# Swaps in a minibinder against Nodulation protein D 1

The target is Nodulation protein D 1 from Actinomycetes.

Target sequence: MEVGDQVNRDELYRLDLNLLLAFDALMAESSVTRAAERMSIGQPAMSASLARLRKFFDDPLLVRQGRSLAPTNRALELVAPIREALDGLESTIRAGREFDPTTSSRTFTVMASDYVLLMFLGPLLSDLRREAPHVRFEIFPVTRDAAPSVVRSQLDLLIYPDELVEDEPLVRSRMLFTDRLVCAVARDHPDVGDVMTEHQFRTLPSVSFSSSSTATISDMRLQQVGYERPLAIEAQSFVVQPLLLPGTTMMALLPERLARYFESRISLRLMEPPVELSPLREAAFWSARADADPAHRWLRRRMVEAAARMESIHQSE

Starting binder: MDKEELKQIKALYKQRKKKAIKLIEKILKDDPELRKAILKYINISFEKIMKDLDKFFKEQEEKEKK

Modelled complex:
């Protein structure tokens, strides 16, 4: 038996929904009598609710100002958060029945690399704009807290290499797409010809992706085959890596989709790595608590559809 | 590496950052939200590059004093 969830909610047991509704009415009317009328209860019941709210928040909430009542500073600070909580509860009750992408203002929080953002999420979100014009996405770089944030339901989605996330009973996952790794250098690189040799692969200065706290998938792949690249630049961005190559003797090991995207836009050459590297496998991860959430299910469905189209095009080439 | 070399290398990466930002602004001109998000990652990455260059210079300086 775990105690954590019940301990985290101890204060909520002392505060019922009717007290929050009373607070909202009291702030809207600034009058006990008018707030009671708004809630269709007697004035003594509203006065009792105000007394309980005062005790709970340790604040008068409404004070006399001349002949009328005015909210305290504490009460004013509470108005928006309490109204947002009430709106969230109403949305939760209604969402158990339907989700309508055309009217929803749901915000999804997502962690992903800029590679995933540019190659997968960006096109997907652009396509969704007509279907779901008011849905919002807050996108963040992946940090070491990514997997714990999914477990704690503090993040709607993580899109990340499959093998970098350990199995957890409370985390669901779905394979989205694969990619392969290719070498990239400046188009006019002075030393690399048509083929990257194993010696060059071992000895050229390189750019690699780095998160603030985790090994990159590229580094893990190289370690698996016994190589450690000479590191010249550690970048926090996959997108920055190809942009740093022109005019240098550096190389980068990039996902092929990203490499091809920039090859057509800047002066790069792409070539096969001289060693076999396991493919990159990008997956979506989310909390089991979100499985039944209709908004989340809608997003997952659209993501799977987009990933399937992305894989179909790549394989037919 | 001395202070003048460090200054020149940092100037090079500042110029490369400007070019990267310009390219992203052109490529993503029709998608302002994606453009903003990608540029945030780019800024974070170049800030780290500058910090790593400063750290490397300081470490070289410490070794030469030994």

Every verdict on binding is a prediction from a modeled interface, so structures and outcomes alike are computed, not measured.

## Along the two binder helices

Trial 1 swaps the binder's Glu33 to Trp, which is computed to be favorable. Glu33, on helix 2, has no lasting contact with the target, whereas Trp lies against the target's Leu117, Leu125 and Ile139. The gain probably comes from covering these nonpolar side chains with a large ring. This design becomes the template, the running best on which later swaps are made.

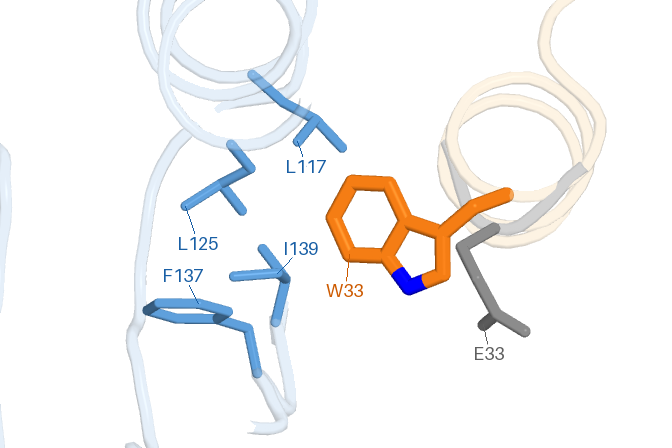
Glu33 to Trp near Leu117, Leu125, Phe137 and Ile139, with the old side chain gray, the new one orange and target residues blue. In every panel, a dashed line is a polar contact in that particular model; some don't hold up in repeat predictions, and the text doesn't count them.

In trial 2, Tyr41 to Arg on helix 2 comes out neutral. Both side chains hydrogen-bond to the target backbone at Ala112 and Phe140. Arg gives up packing against the target's Ala112, Ser113 and Leu117, while the binder's Tyr13 and Arg16 gain contacts elsewhere. Gains and losses may cancel, and the template stays.

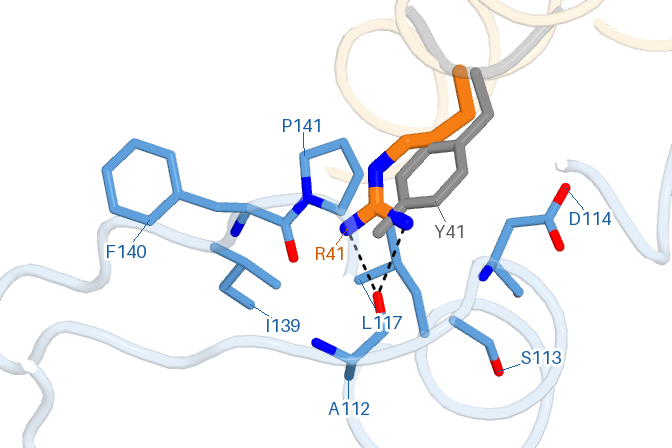
Tyr41 to Arg beside the target's Ala112, Asp114, Phe140 and Pro141.

Trial 3, Ala20 to Ser on helix 1, also makes no real computed difference. Ala rests against the target's Leu243, and Ser only grazes it. A small polar residue seems tolerable here, but the template keeps Ala.

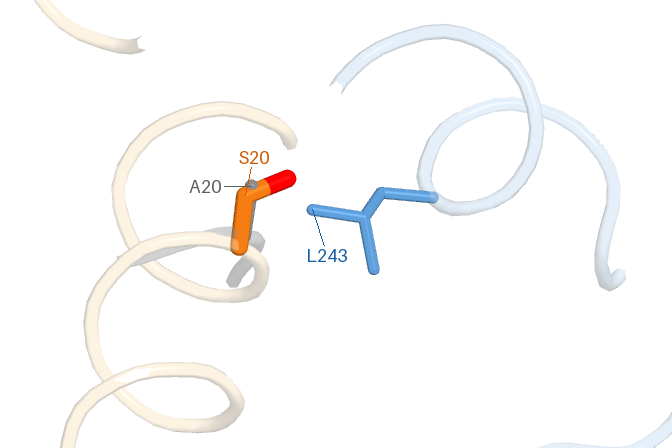
Ala20 to Ser next to the target's Leu243.

Trial 4 combines Arg16 to Lys, Tyr41 to Arg, Ile42 to Val and Ser45 to Ala, and the set is computed to be favorable. Lys16 keeps the contact with the target's Leu244 and adds hydrogen bonds to the backbone of Leu244 and Pro246. Arg41 bonds as in trial 2, and Val42 still meets the target's Val240. Ala45 trades Ser's hydrogen bond to the target's Gln236 backbone for packing on Val240.

The binder's Tyr13 and Ile49 also reach the target's Leu244, so smaller side chains may let the helices settle closer. Arg41 alone is neutral and the other swaps are not isolated, so none can claim the credit. All four enter the template.

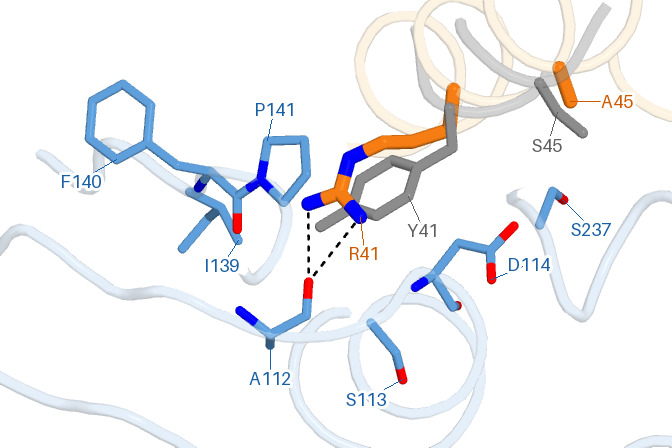
Tyr41 to Arg and Ser45 to Ala, with the target's Ala112, Asp114, Phe140 and Ser237.

## The nonpolar surfaces around target Leu117 and Val240

Trial 5 makes Lys16 to Arg, Leu34 to Gly, Ile38 to Gln and Asp52 to Ser, with a strongly unfavorable computed result. No reliable binding pose emerges. In the template, Leu34 and Ile38 together cover the target's Leu117, Leu118 and Gly122. Gly removes a side chain and tends to destabilize helices, while Gln is polar, so these two are plausible culprits. Any benefit from removing Asp52's negative charge near the target's Glu234 is hidden.

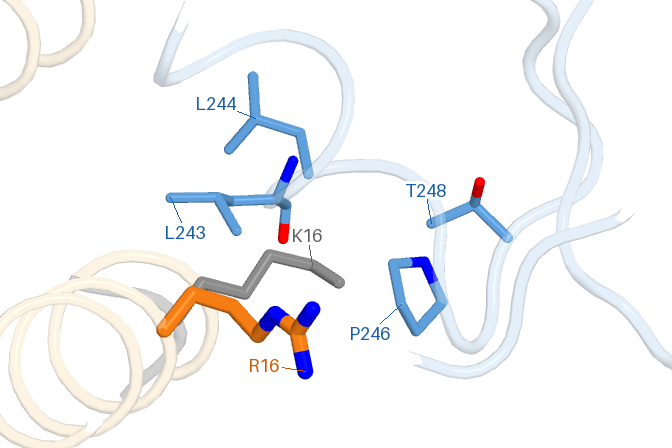
Lys16 to Arg, with the variant laid onto the template's pose, near the target's Leu243, Leu244, Pro246 and Thr248.

For trial 6, Ala20 to Met, Ile24 to Gln, Arg41 to Asn and Phe46 to His are together computed to be very unfavorable. Again the model cannot place the binder with confidence. Asn is probably too short for Arg41's backbone bonds, and His is a more polar partner than Phe for the target's Val240 and Leu244. Met20 could crowd the target's Leu243, while Ile24 has little contact to lose.

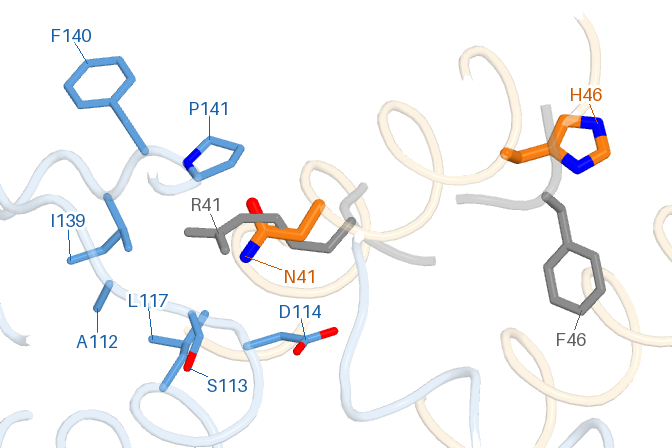
Arg41 to Asn and Phe46 to His, with the target's Ala112, Asp114, Phe140 and Pro141.

Trial 7 brings Glu25 to Lys, Leu34 to Phe, Ile44 to Met and Lys48 to His, and the prediction hardly moves. Phe34 keeps the target's Gly122 and exchanges Leu117 for Leu118 and Pro123, while His48 adds a hydrogen bond to the target's Gln236. Positions 25 and 44 contribute little contact either way. The binder's Leu28 and Trp33 each lose a leucine partner, perhaps offsetting the gains. The template is unchanged.

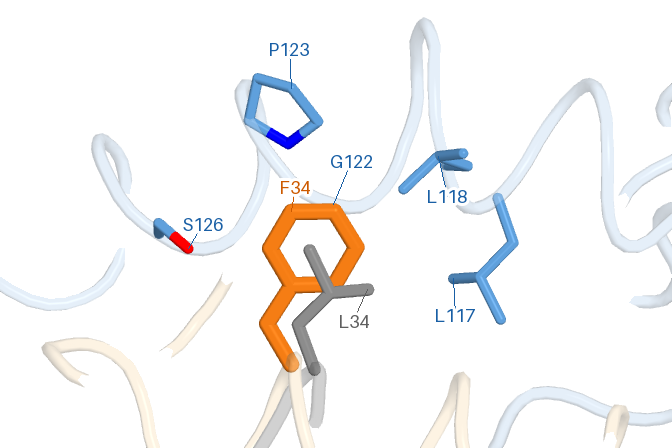
Leu34 to Phe among the target's Leu117, Leu118, Gly122 and Pro123.

In trial 8, the swaps Tyr13 to Leu, Leu23 to Asn, Ile38 to His and Ile49 to Tyr prove highly unfavorable in the model. Leu13 loses the target's Ile233 and Leu244, Asn23 moves from Phe262 to Leu243, and Tyr49 leaves Leu244 for Glu234. His38 sets a polar ring against the target's Leu117 and Leu118. The binder's Val42 and Ala45 also part from Val240, so poorer nonpolar coverage is a reasonable explanation.

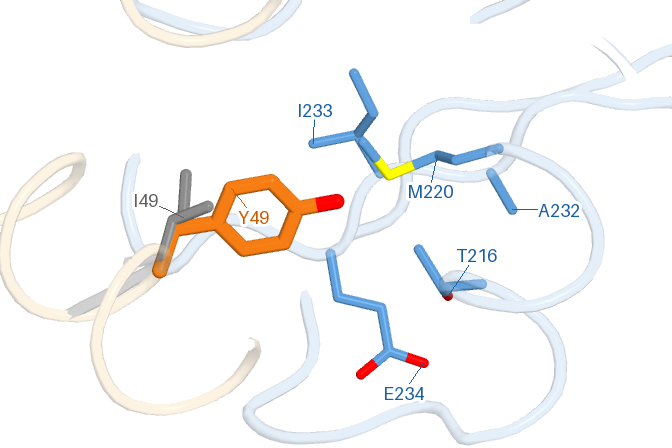
Ile49 to Tyr, with the old binder laid onto the new pose, near the target's Thr216, Met220, Ile233 and Glu234.

## The connecting loop and helix 2

Trial 9 tries Ile27 to Val, Leu28 to Val, Asp31 to Ser and Arg41 to Met, which is computed to be sharply unfavorable. Val27 trades the target's Tyr261 for Phe262, and Val28 only brushes Leu118. In the loop, Ser31 cannot keep Asp's salt bridge to the target's Arg129. Met41 still packs but has no donor for the backbone bonds. The pose shifts and Lys16 loses its hydrogen bonds too, suggesting that these polar links help position the binder.

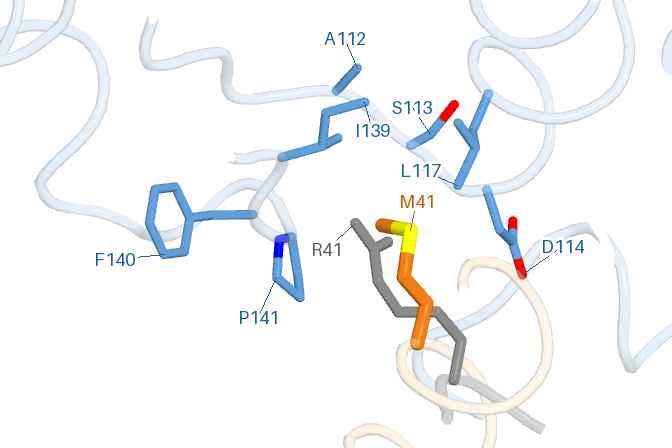
Arg41 to Met beside the target's Ala112, Asp114, Leu117 and Pro141.

With Trp33 to Leu, Leu34 to His, Ala37 to Gly and Ile38 to Lys, trial 10 is predicted to be heavily unfavorable. No dependable pose is found. All four original residues lie near the target's Leu117, though Ala37 only just reaches it. Shrinking Trp and introducing polar or charged groups likely spoils this hydrophobic patch, and Gly may loosen the helix.

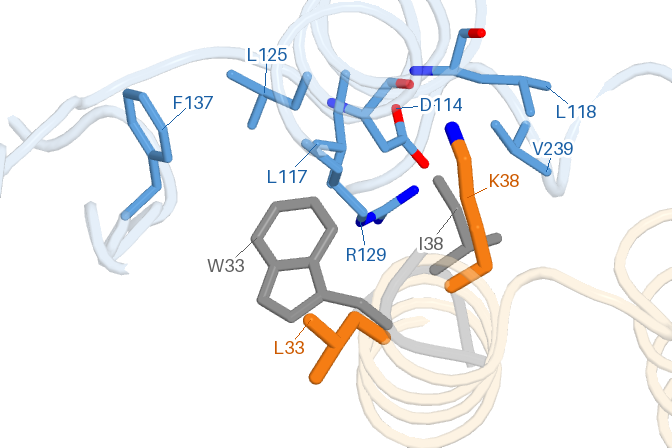
Ile38 to Lys and Trp33 to Leu, with the variant laid onto the template's pose, near the target's Leu117, Leu118, Leu125 and Val239.

Trial 11 takes Tyr13 to Ala, Ala20 to Ile, Leu28 to Tyr and Arg41 to Lys, another strongly unfavorable set by computation. The binder's placement is uncertain, so new contacts cannot be read. Ala13 probably cannot span the target's Ile233 and Leu244, while Ile20 and Tyr28 add bulk facing Leu243 and Leu118. Lys41 keeps the charge but may not reproduce Arg's bonding geometry.

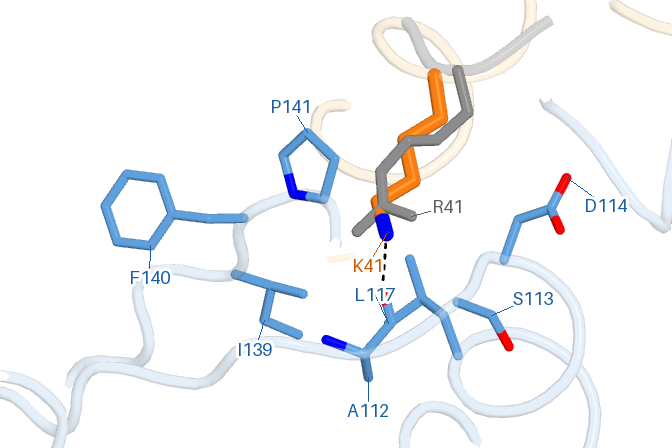
Arg41 to Lys near the target's Ala112, Asp114, Phe140 and Pro141.

Ala45 to Tyr, alone in trial 12, is computed to be unfavorable. Tyr keeps the contact with the target's Val240, adds packing on Glu234 and Ser237, and hydrogen-bonds to the backbone of Glu234 and Gln236. These additions do not explain the decline. The binder's Ile49 does lose the target's Leu244, so the ring may prop helix 2 away from the surface.

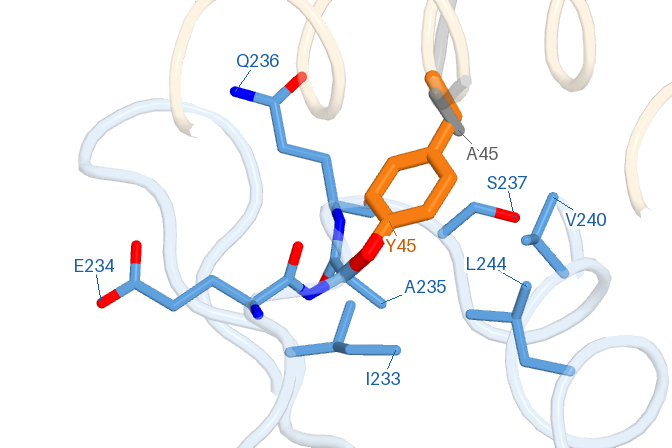
Ala45 to Tyr with the target's Glu234, Gln236, Ser237, Val240 and Leu244.

## The faces toward target Leu243 and Leu118

Trial 13 swaps Ala20 to Leu, Leu34 to Met, Ala37 to Thr and Ile38 to Met, and the computed effect is very unfavorable. Locally, little looks amiss: Met34 keeps Leu's partners, Thr37 meets the target's Leu117, Leu20 adds Val240, and Met38 adds Asp114 and Val239. Yet the binder's Leu28, Val42 and Ala45 all lose their packing. Extra bulk may be displacing the neighbors.

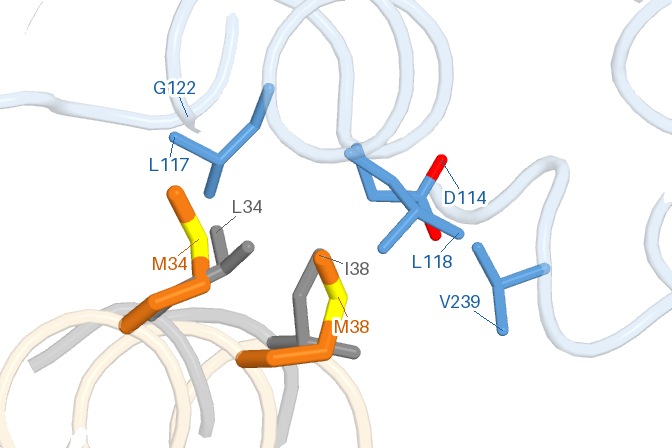
Ile38 to Met and Leu34 to Met against the target's Leu117, Leu118, Gly122 and Val239.

In trial 14, Tyr13 to Glu, Ala20 to Arg, Leu23 to Asp and Leu34 to Val are computed to be markedly unfavorable. Glu13 loses the target's Ile233, Asp23 loses Phe262, and Val34 no longer reaches Leu117. Arg20 bonds to the target's Leu243 backbone, but the binder's Lys16 loses its bonds and packing. Three new charges probably suit this largely nonpolar face poorly.

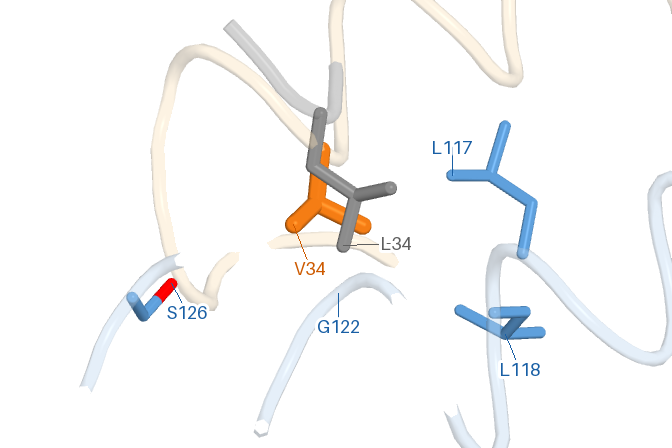
Leu34 to Val near the target's Leu117, Leu118, Gly122 and Ser126.

Trial 15 joins Ile27 to Trp, Leu34 to Thr, Ile38 to Met and Arg41 to Met, for a strongly unfavorable prediction. Trp27 spreads onto the target's Leu243, Phe262 and Ile266, Thr34 keeps Leu's partners, and both methionines touch more of the target. However, position 41 loses its backbone bonds, Asp31 its salt bridge, and the binder's Leu23 and Ile49 their contacts with Phe262 and Leu244. Broader packing apparently cannot make up for these losses.

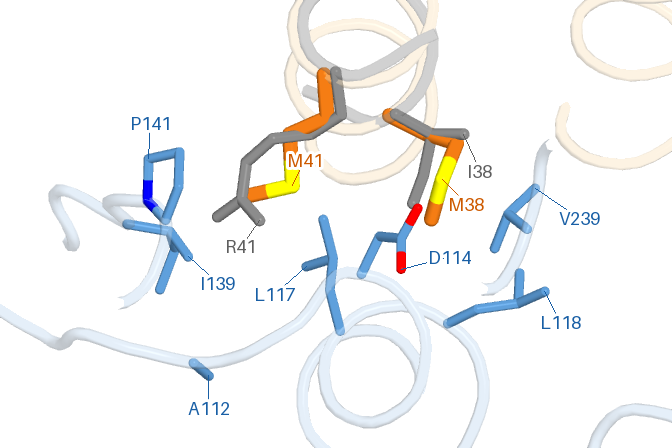
Arg41 to Met and Ile38 to Met with the target's Ala112, Asp114, Leu117, Leu118 and Pro141.

## The whole interface

The best design is the template from trial 4, carrying Glu33 to Trp, Arg16 to Lys, Tyr41 to Arg, Ile42 to Val and Ser45 to Ala. It is predicted to bind better than the start, with a confidently modeled interface.

Final binder: MDKEELKQIKALYKQKKKKAIKLIEKILKDDPWLRKAILKRVNIAFEKIMKDLDKFFKEQEEKEKK

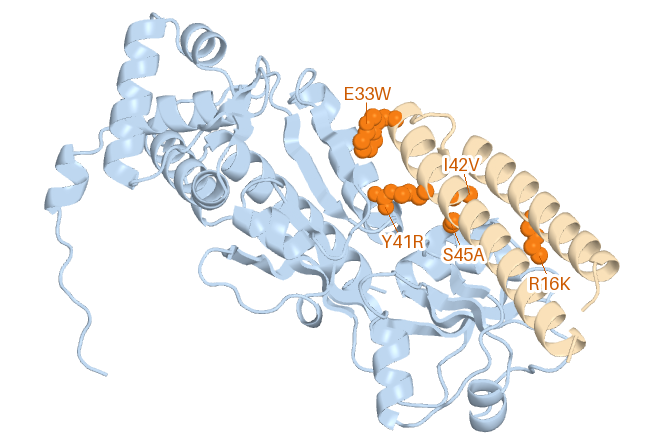
The final complex, with the target pale blue, the binder pale orange and side chains that differ from the start as orange spheres.

The predictions favor nonpolar coverage of two target surfaces. Around Leu117 and Leu118, the binder uses Trp33, Leu28, Ile38 and Leu or Phe at 34, with Trp33 the only gain shown by a single swap. Across Ile233, Val240 and Leu244, it uses Tyr13, Val42, Phe46 and Ile49. The binder's Leu23 and Ile27 extend the contact to the target's Phe262 and Tyr261.

They also favor small residues at binder positions 20 and 45, and well-placed polar links: Arg or Tyr at 41 and Lys16 for the target's backbone, and Asp31 for its Arg129. They disfavor Tyr at 45 and, more tentatively because the swaps come in groups, bulk at 20, replacing Ile38, and charges or Gly on the nonpolar faces. Added contacts tend not to help when they cost the neighbors theirs.